A binder for this site has to cover a helical surface where hydrophobic side chains lie among charged and polar ones, shielding the former while leaving the latter with partners or access to water. The target is the hybrid sensory histidine kinase BarA from Rosistilla, possibly a single domain of it, and the binder is a nanobody. All structures and effects described here come from computational prediction, not from measurement.

Target sequence: MNEEHSLRFANALKRLSGDAELLTAMASIVSDDAPEIVTELETQLQAGDTTAIVAAAHKLKGMCSTFEEGHPVSLLEDVIHSARGGAVDEARITYSRCAPEIHELLQEIANLRDG

Starting nanobody: QVQLQESGGGLVQPGGSLRLSCAASGFDINDNVMNWVRQAPGEGREWVSSIRVFLNVTYYADSVKGRFTIARDNVKNTLYLLMDSLKSDDTAVYYCARSPLPGPWSINYIDSWGQGTQVTVSS

The predicted pose of the binder on its target:
């Protein structure tokens, strides 16, 4: 009876036509892959490599978008936009605002795997 | 060679404060994720806090949010944990650690550990 986690991702479940088994499988994939992608994104934000920032942010956004279409995932699009425009410092600031919430989202996704 | 040395632990009463330090050598903390992890007697290791130093992005376990603050001094290459409102549940050996990623996943990927410093909260 832990409805709070189910309620958190009710819209994601609805987009998957109620397929809870698929949602859980996708949560496992995200939980396995996301740590490396977060590491790559943060590394490239430090290096200032705009092509690599865009690639990593796009991967992370894609993985998270199954579970959340809005905040904080929508801020990853802003990171991508800033990096494409060469505004590396703006990309860093935007990422710093959303990163703790992205991390909390990834933990919530991991909890679906365990629940 | 990578070395992490913690200090600042001790005995404190509930509600008290402590400041832990971790002197790093052999690498620049500014290029890394740095972590505090603790281990209570008879328990597994528990992630406490992380910082992506260059970006100054900080992360906290729910159990310590609002009470603990992770900080750094890049000139001294030193990581800090400022602990306020300490409770008996905070009694543990506290480790400074380096990892490629922040948060609770970091505990499985830590590549360098300090020796630990004991924090004891008792009346």
């Amino acid at each position: 009876m832990n409805e709070e986690h189910s309620l958190r991702f009710a819209n994601a479940l609805k987009r998957l036509s109620g397929d809870a088994e698929l949602l859980t499988a996708m949560a496992s994939i995200v939980s396995d892959d996301a740590p490396e992608i977060v590491t790559e994104l943060e590394t490239q934000l430090q290096a200032g490599d705009t092509t690599a920032i865009v690639a990593a942010a796009h991967k992370l956004k894609g993985m998270c978008s199954t579970f959340e279409e809005g905040h904080p995932v929508s801020l990853l699009e802003d990171v991508i936009h800033s990096a494409r425009g060469g505004a590396v410092d703006e990309a860093r600031i935007t990422y710093s605002r959303c990163a703790p919430e992205i991390h909390e989202l990834l933990q919530e996704i991991a909890n679906l795997r365990d629940g | 060679q990578v070395q992490l040395q913690e200090s600042g632990g001790g005995l404190v009463q509930p509600g008290g404060s402590l400041r832990l330090s971790c002197a790093a050598s052999g690498f620049d903390i500014n290029d890394n994720v740095m972590n505090w992890v603790r281990q209570a007697p008879g328990e597994g290791r528990e992630w406490v806090s992380s910082i992506r130093v260059f970006l100054n992005v900080t992360y906290y376990a729910d159990s310590v949010k609002g009470r603990f603050t992770i900080a750094r001094d890049n000139v001294k290459n030193t990581l800090y944990l400022l602990m306020d409102s300490l409770k008996s549940d905070d009694t543990a050996v506290y480790y400074c650690a380096r990892s490629p990623l922040p948060g609770p996943w970091s505990i499985n990927y830590i590549d360098s550990w300090g020796q630990g410093t004991q924090v004891t909260v008792s009346s």

Numbering runs sequentially along each chain, without an antibody scheme. Each variant is made from the current lead, initially the starting nanobody, and compared with it.

## F54G/P104M

F54G/P104M is predicted to bind worse. In the lead, F54 of CDR2 rests against target Q46 and R92, and P104 of CDR3 against target H103 and Q107. The variant cannot be placed reliably, so its contacts are unknown. Losing the aromatic ring is a plausible cost, but methionine may also contribute.

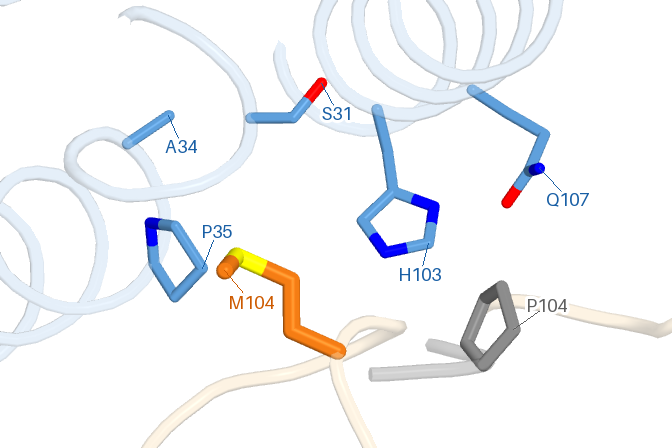
P104M, with the variant laid onto the lead's pose, showing the old side chain in gray, the new one in orange and target residues, including P35, H103 and Q107, in blue. Throughout, dashed lines are the polar contacts of just the one model drawn; the text follows the consensus of the predictions, so the two can differ.

## D31R/P102M

D31R/P102M comes out behind in the prediction. D31 in CDR1 hydrogen-bonds to target Q46, while P102 in CDR3 only grazes target E42 and H103. No dependable binding mode emerges for the variant. The charge reversal could be responsible, as could the loss of proline's restraint on the loop.

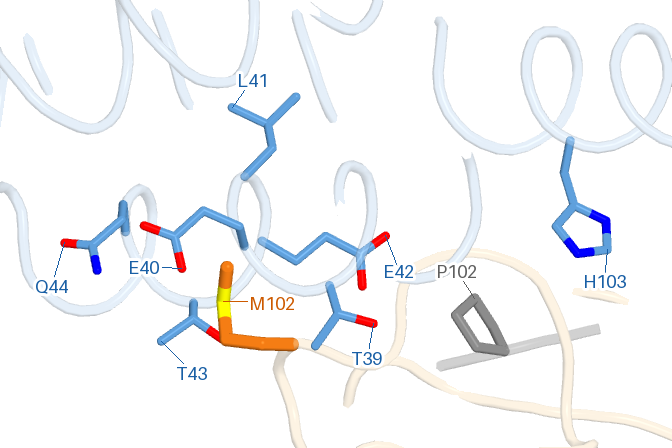
P102M, superimposed on the lead's pose near target T39, E42, T43 and H103.

## L101Q/P104T

With L101Q/P104T, the modelled interface improves. Binder L101 lies against target P35, whereas Q101 only brushes P35, E36 and T39. The new T104 likewise meets target H103 and Q107 more lightly than proline does. Binder W105, however, gains packing against target V38, so the pair may help by letting CDR3 settle differently. Both changes are carried forward.

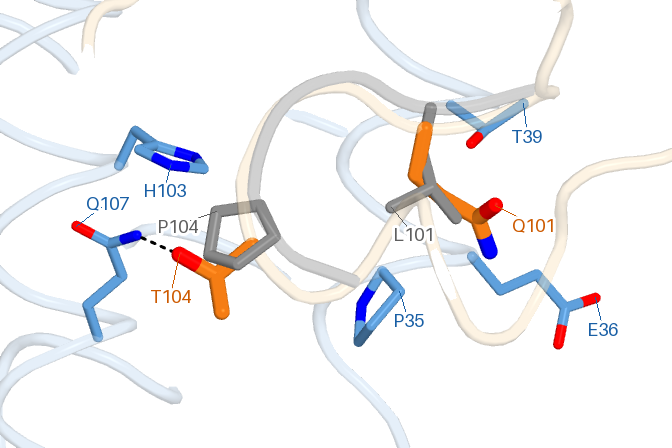
L101Q/P104T beside target P35, E36, T39, H103 and Q107.

## D31Q

D31Q leaves predicted binding about the same. Glutamine hydrogen-bonds to target Q46, as aspartate does, suggesting that this contact needs no negative charge. The current lead keeps D31.

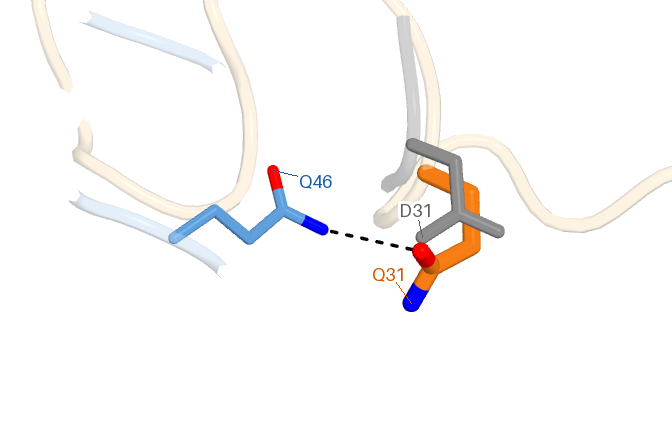
D31Q next to target Q46.

## R52F/L55V

R52F/L55V is expected to reduce affinity sharply. Binder R52 lies against target E42 and forms a salt bridge with it. Binder L55 nestles among target E42, L45, R92 and Y95, with a backbone hydrogen bond to S96. The variant's placement is uncertain, but phenylalanine cannot pair with a carboxylate as arginine does, and valine has less reach than leucine. Either could undermine CDR2.

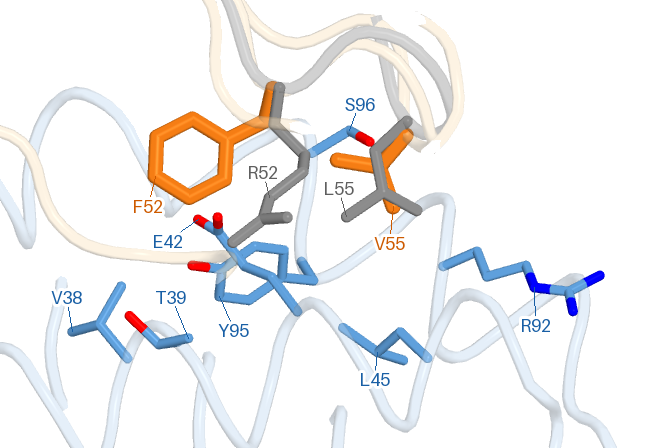
R52F/L55V, overlaid on the lead's pose among target E42, L45, R92, Y95 and S96.

## P100T

The predicted effect of P100T is strongly positive. Both proline and threonine make only glancing contact with target T39, but farther along CDR3, T104 gains backbone and side-chain hydrogen bonding to target H103. Removing the proline ring probably lets the loop adopt a better-fitting shape. T100 joins the current lead.

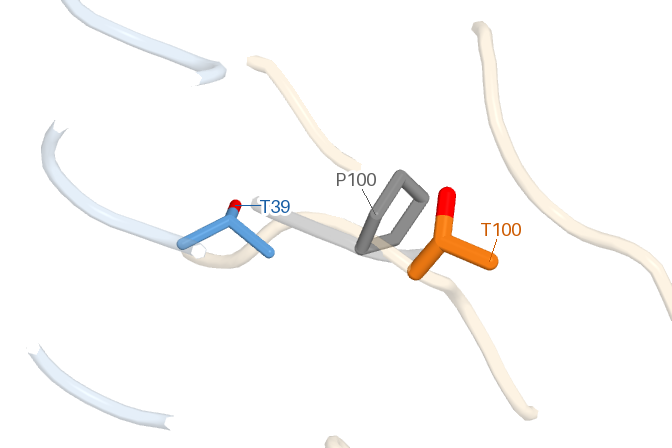
P100T alongside target T39.

## F54L/T104H

F54L/T104H is predicted to bind far worse. It replaces the ring that covers target Q46 and R92, together with the threonine that now packs and hydrogen-bonds with target H103 and Q107. Leucine lacks a flat face and histidine positions its polar atoms differently, but without a trustworthy pose neither explanation can be checked.

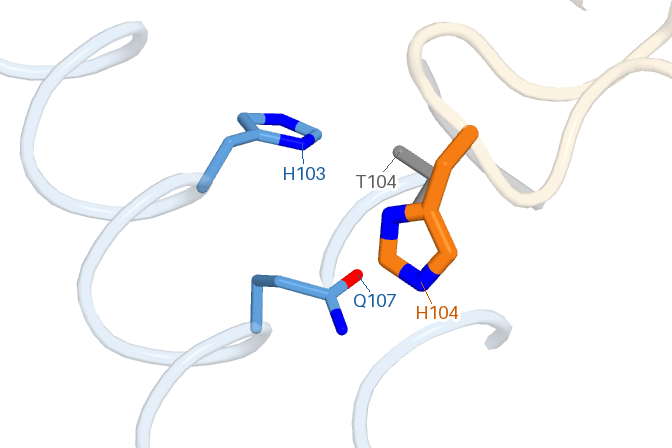
T104H near target H103 and Q107.

## T104I/W105Y

The modelled interface deteriorates greatly with T104I/W105Y. In the lead, W105 spans target A34, P35, V38, H103 and L106, whereas Y105 hydrogen-bonds to target E42. Binder I104, with no hydroxyl, leaves target H103 and Q107 and merely skims T39. Binder P102 gains a backbone hydrogen bond to target T39, and binder Q101 loses its packing on target P35. The new polar contacts apparently cannot replace the old CDR3 fit.

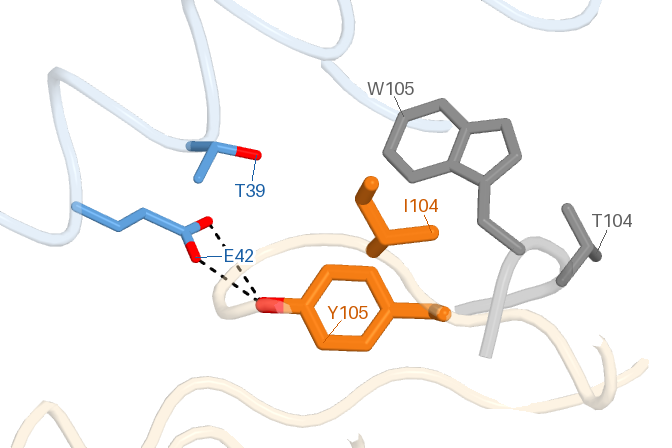
T104I/W105Y near target T39 and E42, with the lead laid onto the new pose.

## Q101Y/P102Y

Q101Y/P102Y falls far behind in the prediction. Binder position 101 moves from target P35 to E36 and T39, and Y102 packs and hydrogen-bonds with target E42, which proline scarcely reaches. The pose shifts, however, costing the packing of binder V57 on target Y95, the salt bridge from framework K65 to target E104, and the backbone bond from binder T104 to target H103. The larger rings seem to gain local contacts at the expense of the wider interface.

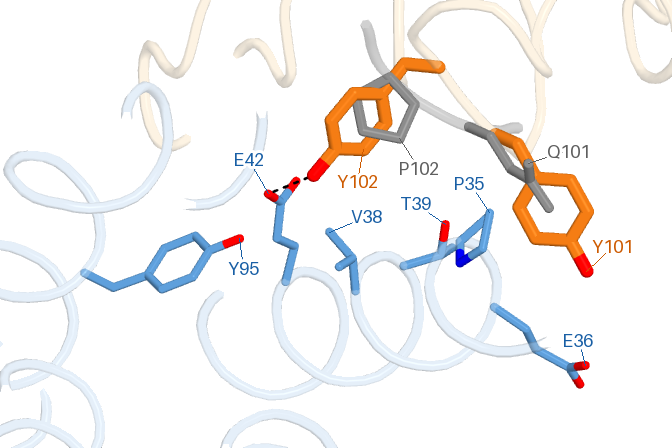
Q101Y/P102Y with target P35, E36, V38, T39, E42 and Y95.

## P102G/T104N

P102G/T104N has a strongly negative predicted effect. Binder position 102 remains a marginal contact, while N104 abandons target H103 and Q107 for P35. Binder L55 gains a backbone bond to target S96, but binder D31, Y59 and Q101 lose contacts with target Q46, P100 and P35, respectively. Glycine may loosen the loop, or asparagine may fit poorly in threonine's place.

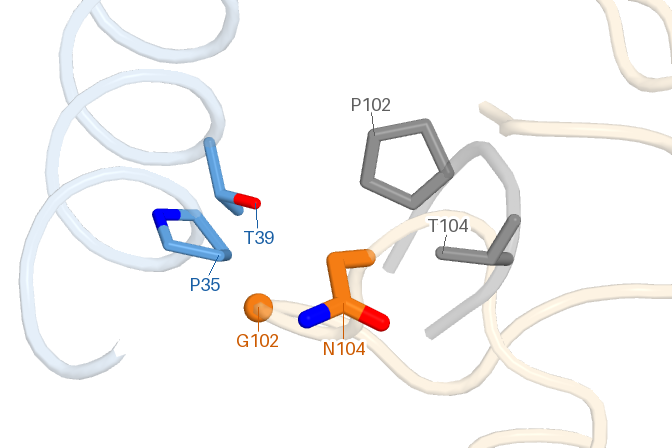
P102G/T104N by target P35 and T39, with the lead superimposed on the new pose.

## D31N/R52S

A large drop in affinity is expected from D31N/R52S. The original residues supply the hydrogen bond to target Q46 and the salt bridge to target E42, and the variant finds no well-defined pose. Since a neutral amide is tolerated in D31Q, losing the arginine is the likelier cause, although that change is not tested alone.

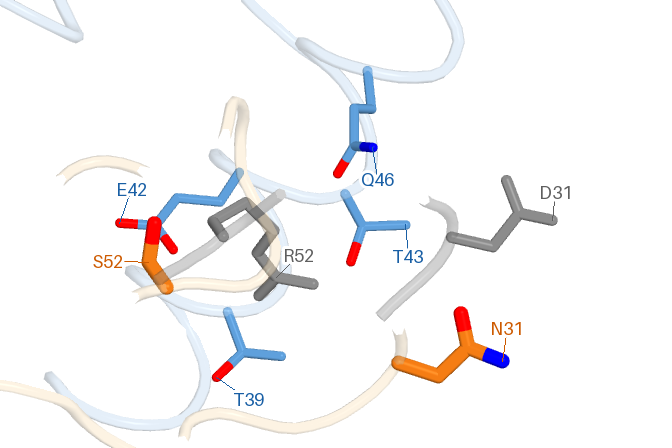
D31N/R52S with target T39, E42, T43 and Q46.

## W105P

W105P is predicted to bind much worse. Of the broad target patch under tryptophan, proline retains only H103. Binder T104 also loses its hydrogen bonding to that histidine, and binder Q101 its packing on target P35. The large indole appears both to cover hydrophobic surface and to hold its neighbours in place.

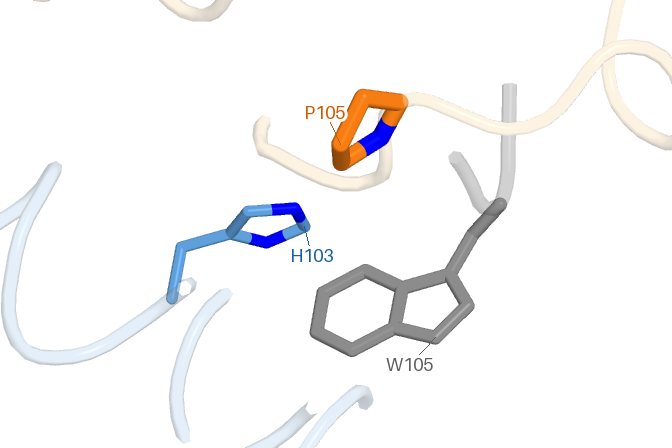
W105P at target H103, with the lead overlaid on the new pose.

## G103L

With G103L, the modelled interface deteriorates. Binder G103 lightly touches target H103, while leucine finds no stable partner. Binder Q101 gains packing and hydrogen bonding with target T39, but binder D31 loses its bond to target Q46, L55 its packing on target Y95, and T104 its backbone bond to target H103. The loop may need glycine's small size or backbone freedom here.

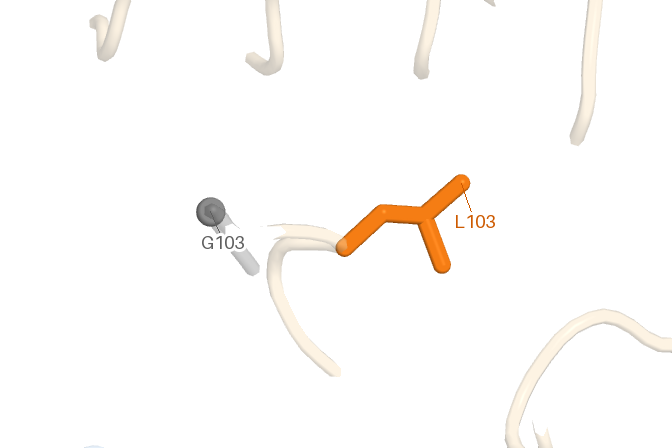
G103L, with the lead laid onto the new pose and no target residue close enough to draw.

## T58A/T104F

T58A/T104F comes out ahead in the prediction. F104 gives up threonine's side-chain hydrogen bonds but keeps the backbone bond to target H103, and extends its packing beyond H103 and Q107 to L106 and A110. Framework W47 now meets target H103, and binder Y59 gains a hydrogen bond to target Y95 and packing on A99, although binder W105 loses target A34.

Binder position 58 hardly contacts target P100 before or after, so the ring's hydrophobic reach is the more plausible source of the gain, though the changes are not separated. Both are carried forward.

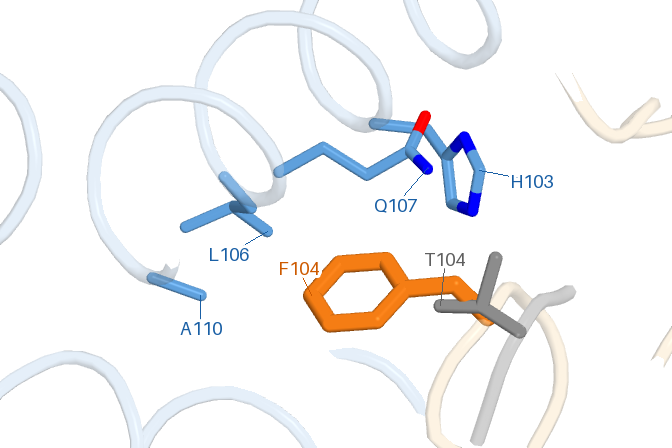
T104F against target H103, L106, Q107 and A110.

## W105Y

W105Y is expected to reduce affinity greatly. Tryptophan covers target P35, V38, H103 and L106, while tyrosine holds no consistent contact. Binder W47 loses target H103, and binder F104 loses its backbone bond there and its packing on target L106. New packing of binder V57 on target A99 does not compensate. A smaller, more polar ring seems inadequate for this patch.

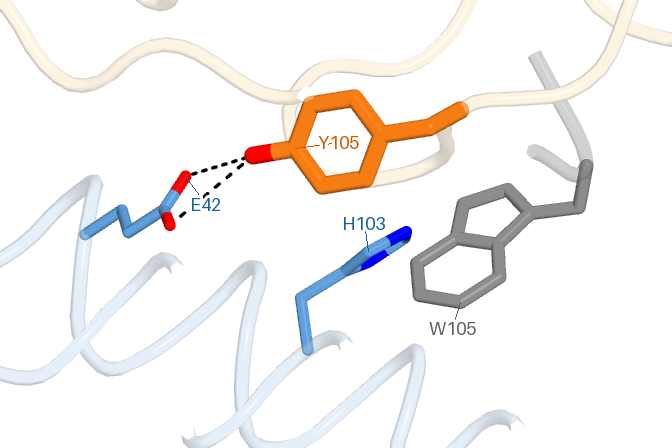
W105Y near target E42 and H103, with the lead superimposed on the new pose.

## F104L

The predicted effect of F104L is strongly negative. Leucine preserves the backbone bond to target H103 and the packing on H103 and Q107, but does not reach L106 or A110. Binder Y59 also loses its hydrogen bond to target Y95. Hydrophobicity alone appears insufficient, as leucine offers neither phenylalanine's reach nor threonine's hydroxyl.

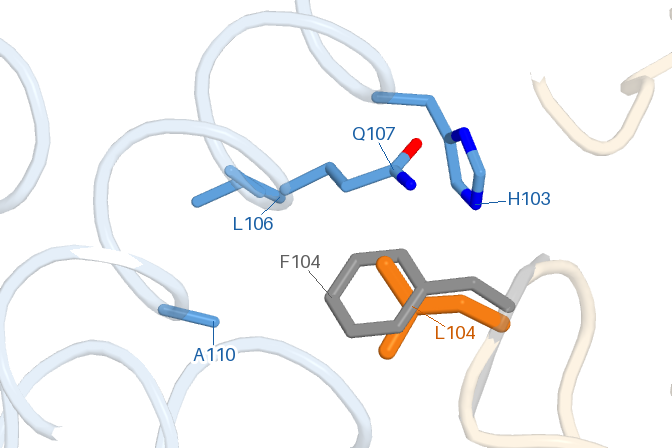
F104L facing target H103, L106, Q107 and A110.

## L55I/Y59H

L55I/Y59H comes out far behind in the prediction. Binder L55 fits among target E42, L45, R92 and Y95, while binder Y59 hydrogen-bonds to target E42 and Y95 and lies across A99, P100 and H103. The variant has no reliable placement. Isoleucine's different branching could spoil the fit, and histidine may be too short to stand in for tyrosine.

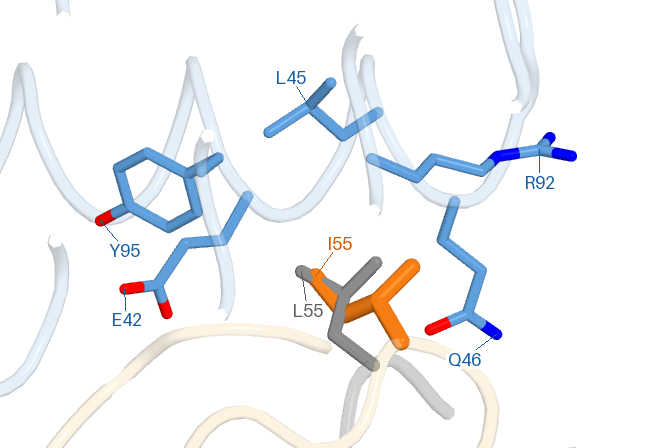
L55I among target E42, L45, Q46, R92 and Y95.

## N30P/R52H

N30P/R52H is predicted to bind far worse. N30 in CDR1 only grazes target Q46, whereas binder R52 pairs with target E42. The new contacts cannot be established. Histidine, shorter and mostly neutral, is unlikely to sustain the salt bridge, and proline might also distort CDR1.

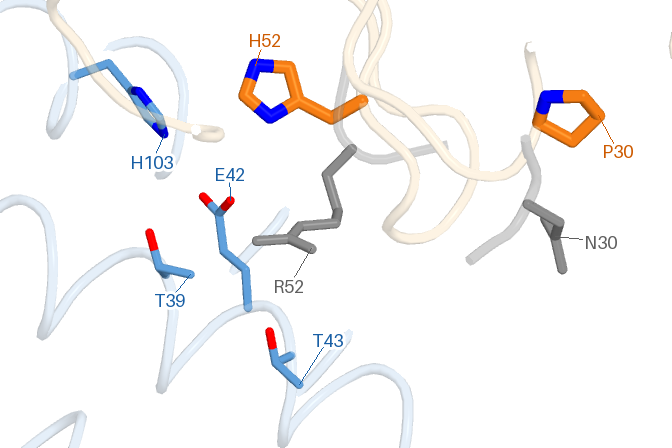
N30P/R52H with target T39, E42, T43 and H103.

## P102N/F104T

P102N/F104T makes the modelled interface deteriorate severely. Binder position 102 still has little contact, but T104 hydrogen-bonds to target T39, away from phenylalanine's site around target H103. Binder D31 and Q101 lose their contacts with target Q46 and P35, respectively. Threonine occupies the H103 site in an earlier lead that retains binder P102, which hints that this proline helps orient the loop.

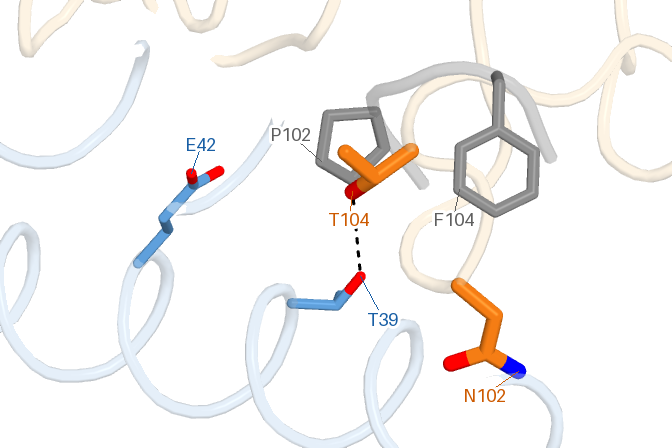
P102N/F104T near target T39 and E42, with the lead overlaid on the new pose.

## What the target wants

The best design overall carries T58A/P100T/L101Q/P104F relative to the start. Its interface is confidently modelled, and it is predicted to bind far better than the starting nanobody.

Final sequence: QVQLQESGGGLVQPGGSLRLSCAASGFDINDNVMNWVRQAPGEGREWVSSIRVFLNVAYYADSVKGRFTIARDNVKNTLYLLMDSLKSDDTAVYYCARSTQPGFWSINYIDSWGQGTQVTVSS

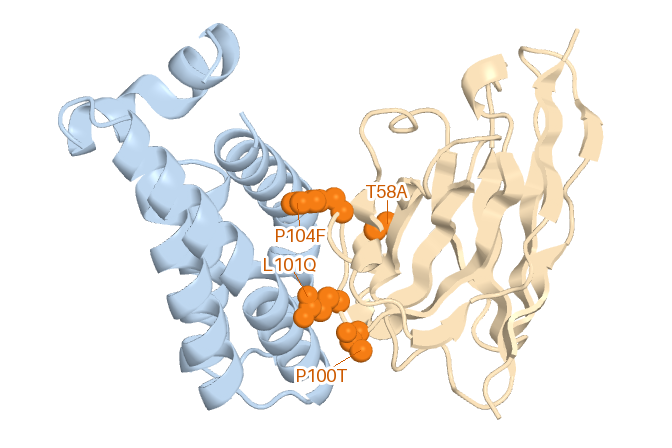
The whole final complex, with the target in pale blue, the binder in pale orange and side chains that differ from the start as orange spheres.

The predictions favor large aromatic residues in CDR3: tryptophan at 105 over target P35, V38, H103 and L106, and phenylalanine at 104 reaching target L106 and A110 while its backbone bonds to H103. The preceding binder residues seem to matter largely through loop shape, with threonine preferred to proline at 100, glycine preferred to leucine at 103, and Q101 and P102 retained.

In CDR2, the favored arrangement meets target E42 with a positive arginine at 52 and a hydrogen-bonding tyrosine at 59, flanked by hydrophobic F54 and L55, though the evidence for these comes from paired changes. Framework K65 complements target E104, and either aspartate or glutamine at binder position 31 serves target Q46.

The predictions argue against smaller residues at binder position 105, leucine at 104, tyrosines at both 101 and 102, and combinations that remove R52 or P102. Above all, they disfavor changes that gain a local contact while loosening CDR3 from the patch around target H103.